# Mutating a minibinder against a radical SAM protein

The target, a radical SAM protein from Paenibacillus sp. 598K (possibly a single domain of it): MPEQAFLKRCRELLERGVEFSVGTVGVREAFDAIASMRQMLPPQVYMWVNAYKDRPDYYTLEELEWLSGIDPLFGYNTHDYESKGRPCQAGVDVFYVQGDGRVKRCYKDRQVIGHLYRDGLERLSAPRLCRMERCDCYIGYIHLPGALPEGLYGERKLERIADSAAITSSSRR

The starting binder, 66 residues long: GRPLEGVSVTISIDEDNNVSLAVDYDDDVDVDDVVRLLRRILKFLFPRVYDESESISAIIERIRSQ

A model of the two together, with the target as the first chain:
């Protein structure tokens, strides 16, 4: 998407009172674009980075540090979380809803568990074991119990906006 | 209306009624349509709290204070 069109969308969302964050994929060929976008975005708009996970040890220490300067929680996104057979909040209090109303547990699990407008979410809520070998999508690992420290996201968990207390603690060095 | 193609919403509702949303949508999707979808979802899930005159953020705050 052209940068000016994307920025216009961001301004429109802010004017409508939508709290949001901006996500990008942290591949090396995109680093210049990520830097440019961070400079153009209003400072109150949180920017998070989805780690490239198809190659182990993809990032140098310098690259990790730079991306963590943009997204303080980036380091947690670089991990490959084993998930198969483990309980998960996906499908309990977190649901992935498609535009046509179909409901899935999460972004990665393609099994449809119901329909929002027919079933509601409360009736669909049930403990389920994860069917995915790895929890490696941009957001799903935050629902896997024990994967992350408590309190990292506060009230804005899915926006991936770090709790300001957590950011302050991390940057005290 | 008709289903909105190219948009998906992840919804989290914790024990304290903190609502969190993540929206994925294609570049050609109109922001007005995304906002309408979000409002439809919130109106359906929280009909007693939903108010057409309030912003999405204000509705979420009212849900949280239930």
């Amino acid at each position: 998407m052209p940068e000016q069109a994307f920025l216009k969308r961001c301004r429109e969302l802010l004017e409508r009172g939508v709290e949001f964050s901006v996500g990008t994929v942290g591949v090396r060929e995109a680093f210049d674009a990520i830097a440019s976008m961070r400079q153009m975005l209003p400072p109150q708009v949180y920017m998070w980075v989805n780690a490239y996970k198809d190659r182990p040890d993809y990032y140098t220490l310098e690259e990790l540090e730079w991306l963590s300067g943009i997204d303080p929680l980036f380091g947690y996104n670089t991990h490959d979380y084993e998930s198969k057979g483990r309980p998960c909040q996906a499908g309990v209090d977190v649901f992935y809803v498609q535009g046509d109303g179909r409901v899935k547990r999460c972004y990665k699990d393609r099994q449809v568990i119901g329909h929002l407008y027919r079933d509601g979410l409360e009736r669909l809520s049930a403990p389920r074991l994860c069917r995915m070998e790895r929890c490696d999508c941009y957001i799903g690992y935050i629902h896997l119990p024990g994967a992350l420290p408590e309190g990292l996201y506060g009230e804005r968990k899915l926006e991936r906006i770090a709790d300001s207390a957590a950011i302050t603690s991390s940057s005290r060095r | 209306g008709r289903p909105l193609e190219g948009v998906s919403v992840t919804i989290s509702i914790d024990e304290d009624n903190n609502v969190s949303l993540a929206v994925d949508y294609d570049d050609d999707v109109d922001v007005d349509d995304v906002v309408r979808l979000l409002r439809r979802i919130l109106k359906f899930l929280f009909p007693r709290v939903y108010d057409e005159s309030e912003s999405i953020s204000a509705i979420i705050e009212r849900i949280r204070s239930q």

The binder's first strand pairs backbone to backbone with the target's D93–G99 stretch, and its second lies against target L158 and E159. Its first helix meets target R9, L13, R16, L116, Y117 and L121, while its second reaches target G17 and E155.

All structures and binding outcomes here are computed, not measured. Each round applies mutations to the template, the best binder so far.

## Round 1

Q: Should I expect S8F+T10V+I11V to change binding to the target?

A: No, predicted binding stays about the same, and the template stands. Binder F8 gives up serine's hydrogen bond to target Y96 but packs against Y96, Q98 and Y107. Binder V10 adds contact with target Y96, while the shorter V11 loses target V97. These gains and losses may cancel.

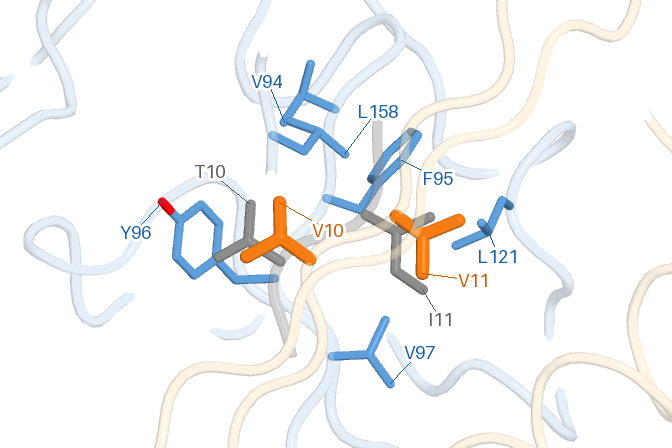
I11V and T10V near target F95, Y96, V97 and L158, with old side chains gray, new ones orange and target residues blue. Here and below, any dashes link polar atoms that lie close in one sampled model; only those that persist from model to model count as bonds in the text.

## Round 2

Q: Would A22M+D27Y+S57H be a step backward?

A: No, the prediction is more like standing still, so nothing carries forward. Binder M22 loses alanine's packing on target L158, and H57 loses serine's hydrogen bond to target G17. Binder Y27 trades target M1 for P2 and F6, which may compensate.

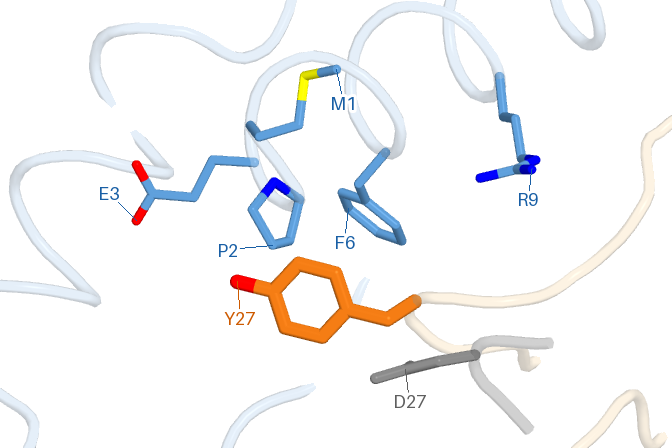
D27Y near target M1, P2, F6 and R9.

## Round 3

Q: What's the predicted effect of L21M+L45V on binding?

A: Neutral, so the template stays. Binder M21 only grazes target L158 and E159, as leucine did, and V45 still reaches target L121. Both swaps preserve hydrophobic character.

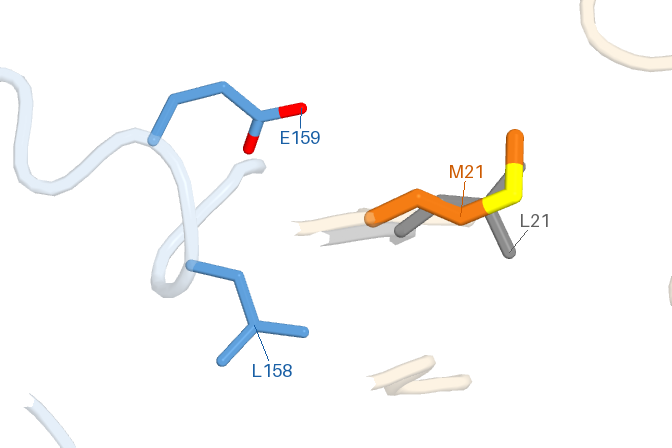
L21M near target L158 and E159.

## Round 4

Q: Would L4A+S12D+S20T be a gain or a loss for binding?

A: A predicted loss, and the mutations are dropped. No reliable complex emerges. In the template, binder L4 skims target G99 and D100, S12 and S20 pack against target L158, and S20 hydrogen-bonds to target E159. A charge or an extra methyl may fit poorly there.

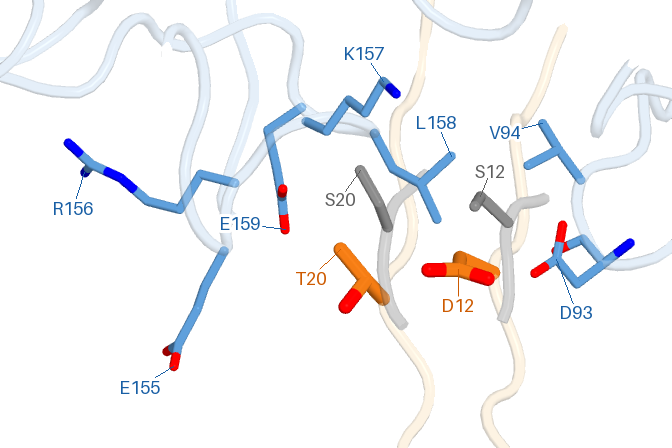
S12D and S20T near target K157, L158 and E159.

## Round 5

Q: Does S20D+L21Q+V35L make the association less stable?

A: Yes, it is predicted to be less stable, with no dependable binding mode, so the template stays. Binder L21 and V35 make only glancing contacts. Aspartate replacing binder S20 could repel target E159, the serine's hydrogen-bond partner, though that mutation is not tested alone.

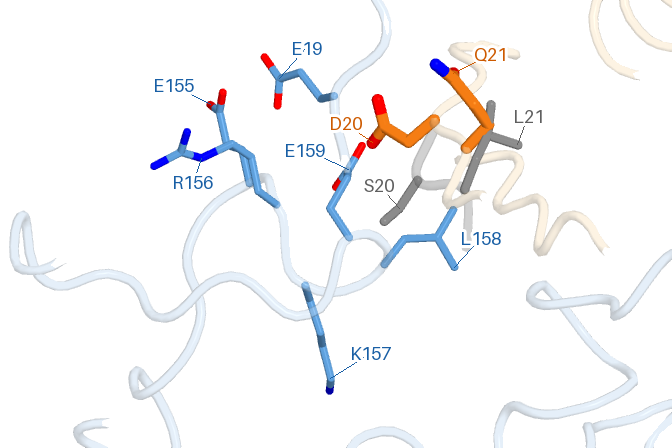
S20D and L21Q near target R156, L158 and E159.

## Round 6

Q: Would the A22I+D28Q+E61I variant bind less well than the template?

A: Yes, less well in the prediction, and it is set aside. Its position on the target is uncertain. Binder D28 and E61 contribute little contact, whereas A22 rests against target L158. Isoleucine branches near the backbone and may crowd a spot that tolerates flexible methionine.

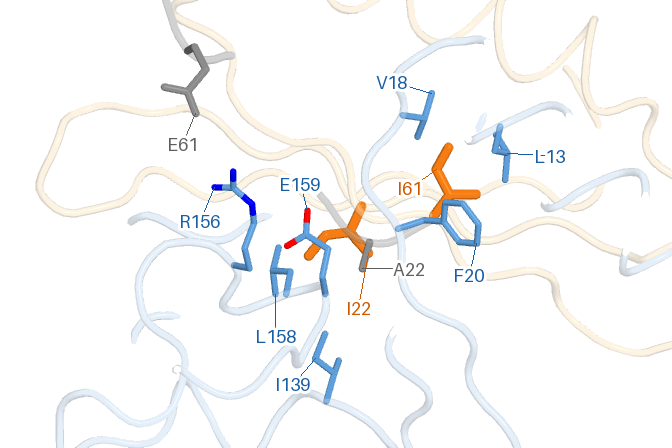
E61I and A22I, laid onto the template's pose, near target F20, R156 and L158.

## Round 7

Q: Should I expect V23P+R39K+F44V to leave binding intact, or change it?

A: Leave it about intact, by the prediction, and the template stands. Binder positions 23 and 39 make no lasting target contact before or after. Binder V44 loses target G120 but keeps L116 and Y117, suggesting that this patch needs no aromatic ring.

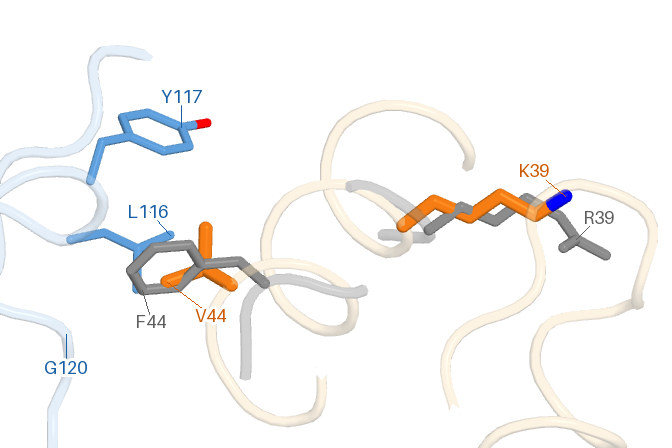
F44V and R39K near target L116, Y117 and G120.

## Round 8

Q: Would L21M+F44V+I56V be a step backward?

A: No, a predicted step forward, and all three enter the template. Binder V56 packs against target V18, which isoleucine only brushed. The backbone of binder M21 hydrogen-bonds to target E159, V44 keeps target L116 and Y117, and binder L4 pairs with target G99.

L21M and F44V each appeared in neutral rounds, so I56V or the combination may be responsible, perhaps by letting the binder settle closer.

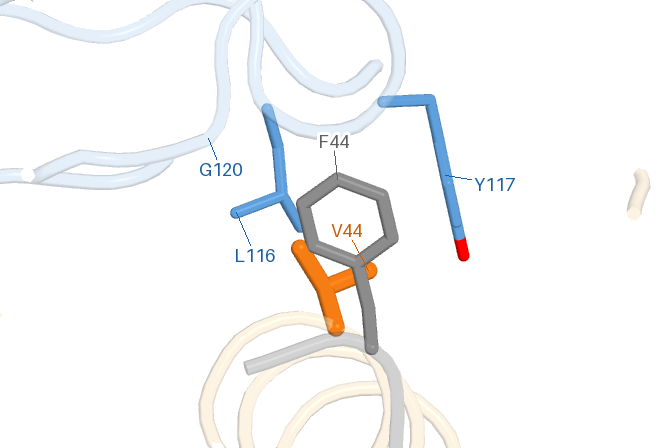
F44V near target L116, Y117 and G120.

## Round 9

Q: What's the predicted effect of L45F+S55A on binding?

A: Strongly negative, so both are dropped. The variant finds no convincing placement. Binder L45 packs against target L121, where valine also fits but a rigid ring may not. Binder S55 only brushes target R16 and G17, although losing its hydroxyl could matter.

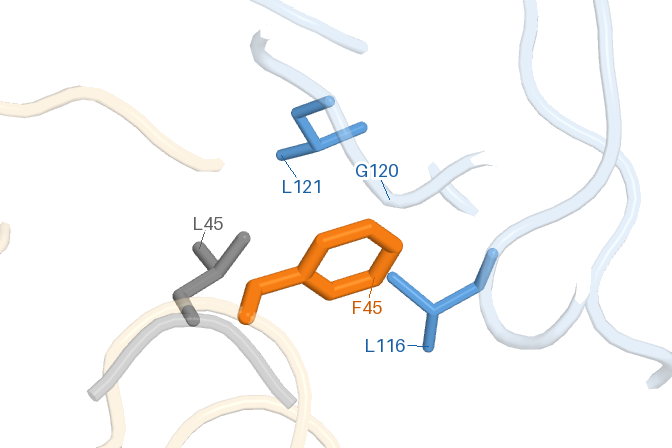
L45F, laid onto the template's pose, near target L116, G120 and L121.

## Round 10

Q: Would V9L+I13F be a gain or a loss for binding?

A: A large predicted loss, with no reliable complex, and the template stays. Binder V9 and I13 pair through their backbones with target V97 and D93. Valine and isoleucine are beta-branched and favor strands, so larger, differently shaped replacements may disturb the pairing.

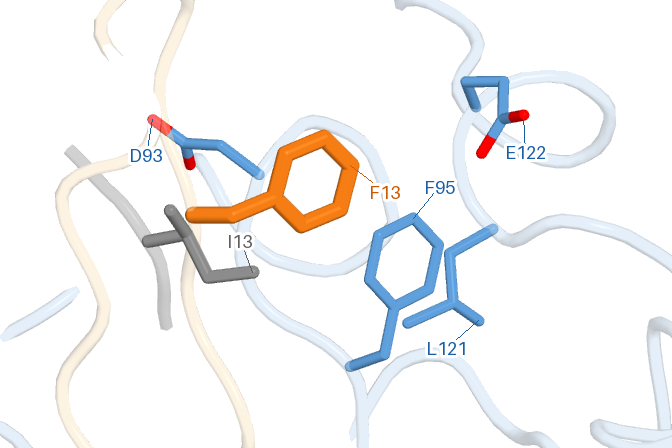
I13F near target D93, F95 and L121.

## Round 11

Q: Does I13L+M21E+R64H make the association less stable?

A: Yes, much less stable in the prediction, and none is kept. With the binding mode uncertain, several causes are plausible. Binder L13 lacks beta-branching where the strand meets target D93, E21 brings negative charge toward target E159, and H64 is unlikely to keep arginine's salt bridge to target E155.

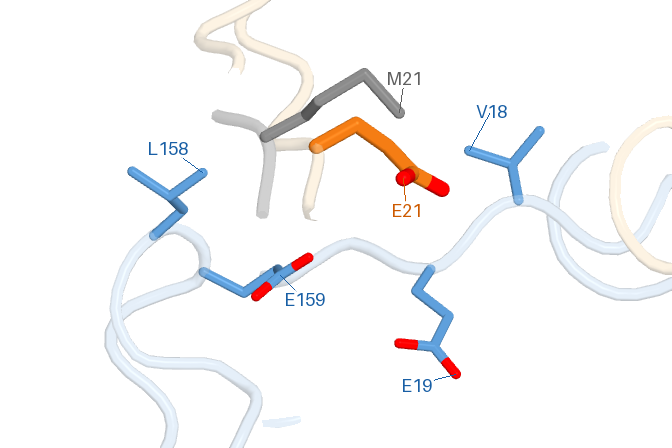
M21E near target E19, L158 and E159.

## Round 12

Q: Would the D30G+V35R+I41T variant bind less well than the template?

A: Yes, far less well as modelled, with no settled placement, so it is discarded. Binder T41 makes a contact with target V97 more polar, and R35 may bring like charge near target R16. Binder D30 has no lasting target contact, but glycine could loosen its loop.

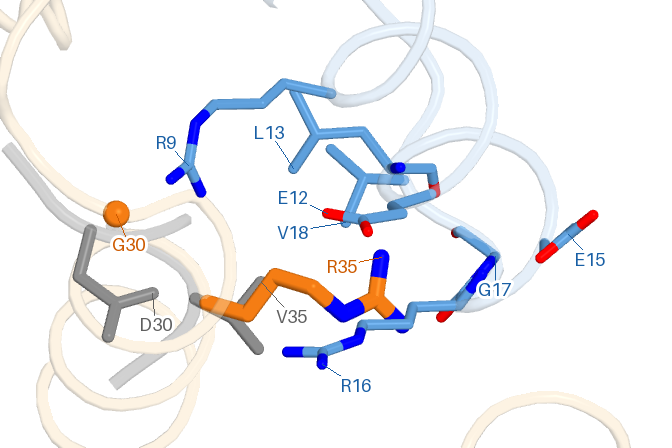
V35R and D30G, laid onto the template's pose, near target L13, R16 and V18.

## Round 13

Q: Should I expect S20T+V56I to leave binding intact, or change it?

A: Change it, much for the worse in the prediction, and the template stands. No trustworthy complex forms. Binder S20 hydrogen-bonds to target L158 and E159, and V56 packs against target V18. The starting binder docks with I56, while both S20T variants lose their footing, which suggests threonine's methyl is the greater problem.

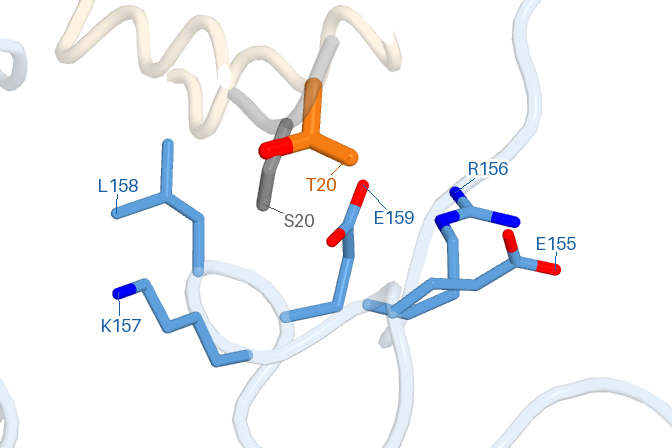
S20T near target K157, L158 and E159.

## Round 14

Q: Would V9P+L38N be a step backward?

A: Yes, predicted binding worsens sharply, leaving no clear binding mode, and both are dropped. Proline lacks the backbone NH used in strand pairing, so binder P9 probably disrupts the link to target V97. Binder L38 only grazes target V18, but polar asparagine could weaken the binder's own packing.

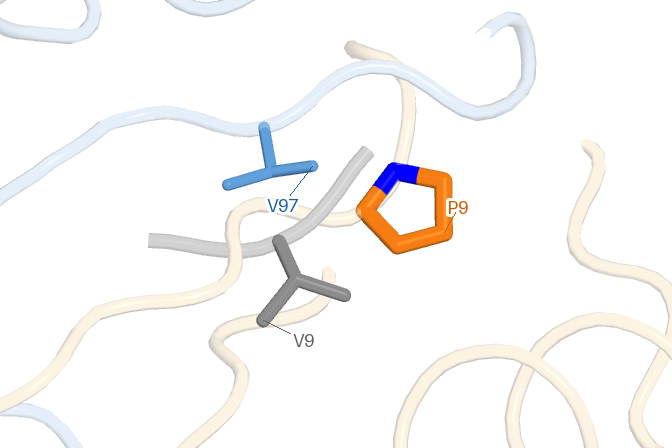
V9P, laid onto the template's pose, near target V97.

## Round 15

Q: What's the predicted effect of V23P+V29A+E61R on binding?

A: Strongly positive, and this becomes the template. Binder P23 packs against target F20, where valine made no lasting contact, and the A29 backbone hydrogen-bonds to target R9. Binder D24 gains a hydrogen bond to target Y96, and Y25 and V34 meet target L13. Binder R61, like the glutamate before it, has no steady partner.

V23P was also part of neutral round 7, so any benefit from it seems to depend on the surrounding sequence.

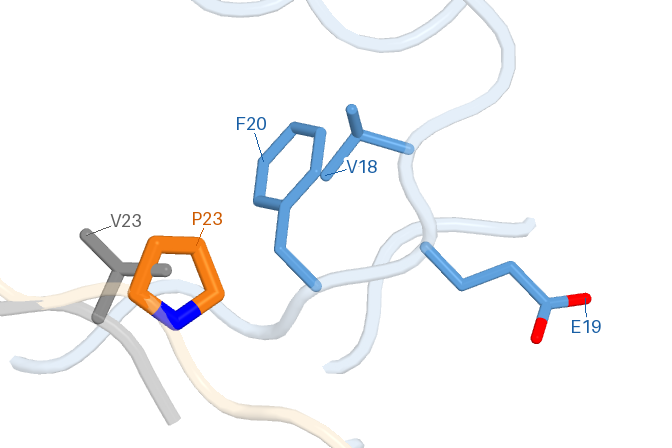
V23P near target V18, E19 and F20.

## Round 16

Q: Would L4E+S8D+D27E be a gain or a loss for binding?

A: A large predicted loss, so the template stays. Binder E4 loses leucine's packing and backbone pairing with target G99, and binder S20 loses its hydrogen bonds to target L158 and E159. Binder D8 and E27 keep their bonds to target Y96 and R9. The added negative charge may unsettle the edge near target D100.

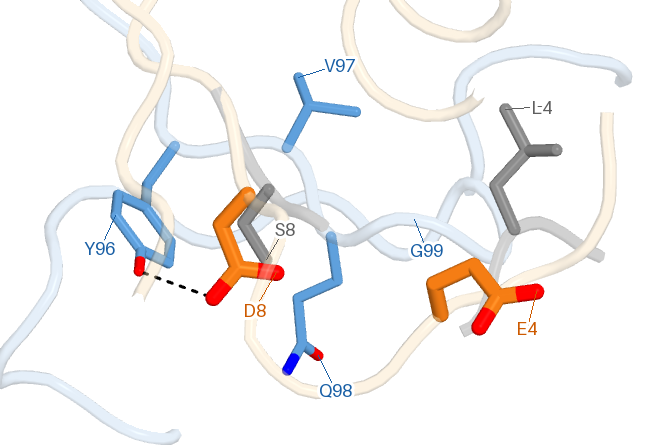
S8D and L4E near target Y96, Q98 and G99.

## Round 17

Q: Does A22Q+S55T make the association less stable?

A: No, it is predicted to be much more stable, and both join the template. Binder Q22 keeps alanine's contact with target L158, adds packing against target F20, and hydrogen-bonds to the backbone and side chain of target S21. Its amide offers bonding that methionine and isoleucine cannot. Binder T55 packs against target G17, where serine only skimmed R16, so it may share the credit.

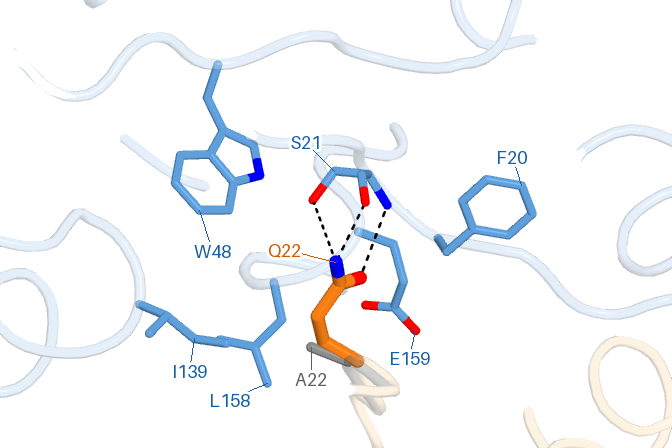
A22Q near target F20, S21 and L158.

## Round 18

Q: Would the I13H+V31E variant bind less well than the template?

A: Yes, far less well by prediction, with no reliable complex, and it is dropped. Binder H13 puts a polar ring where the strand pairs with target D93. Binder V31 packs against target R9, E12 and L13, where glutamate could repel E12 and sacrifice hydrophobic contact.

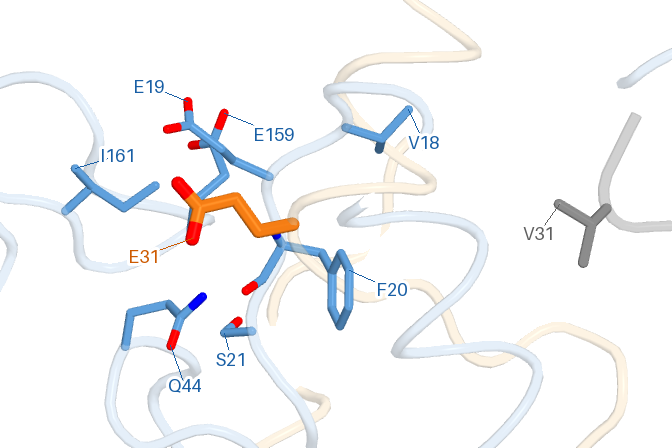
V31E, laid onto the template's pose, with target V18, E19, F20 and E159 drawn.

## What the predictions favor

The best design comes from round 17 and is predicted to bind far better than the start. It carries L21M+A22Q+V23P+V29A+F44V+S55T+I56V+E61R.

Its sequence: GRPLEGVSVTISIDEDNNVSMQPDYDDDADVDDVVRLLRRILKVLFPRVYDESETVSAIIRRIRSQ

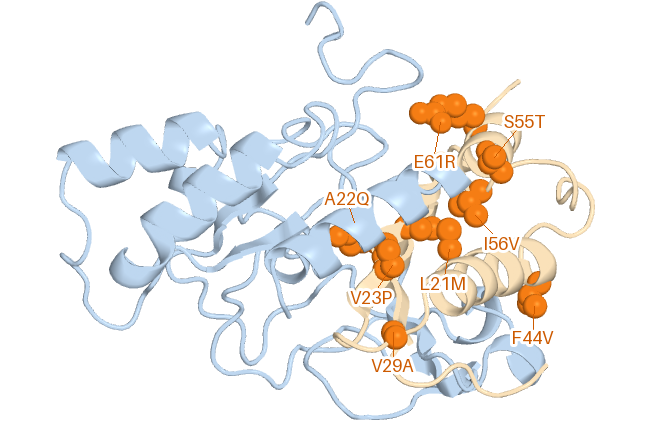
The final complex, with the target pale blue, the binder pale orange and side chains that differ from the start as orange spheres.

The predictions favor a binder strand whose positions 7, 9, 11 and 13 pair with target D93–G99, with beta-branched V9 and I13 retained and L4 against target G99. The second strand does best with small, polar S20 beside target L158 and E159, Q22 bonding to target S21, and P23 against target F20.

Elsewhere, modest aliphatic side chains suit the target: binder V31 at target L13, I41 at V97, V44 at L116 and Y117, L45 at L121, and V56 at V18. Binder D32, R61 and R64 form modelled salt bridges with target R16, E19 and E155, respectively.

Avoid proline at binder position 9, replacements for I13 or S20, bulk at 45, polarity at 41, and new acidic residues at 4, 21 or 31. Because every round combines mutations, these single-position preferences remain inferences.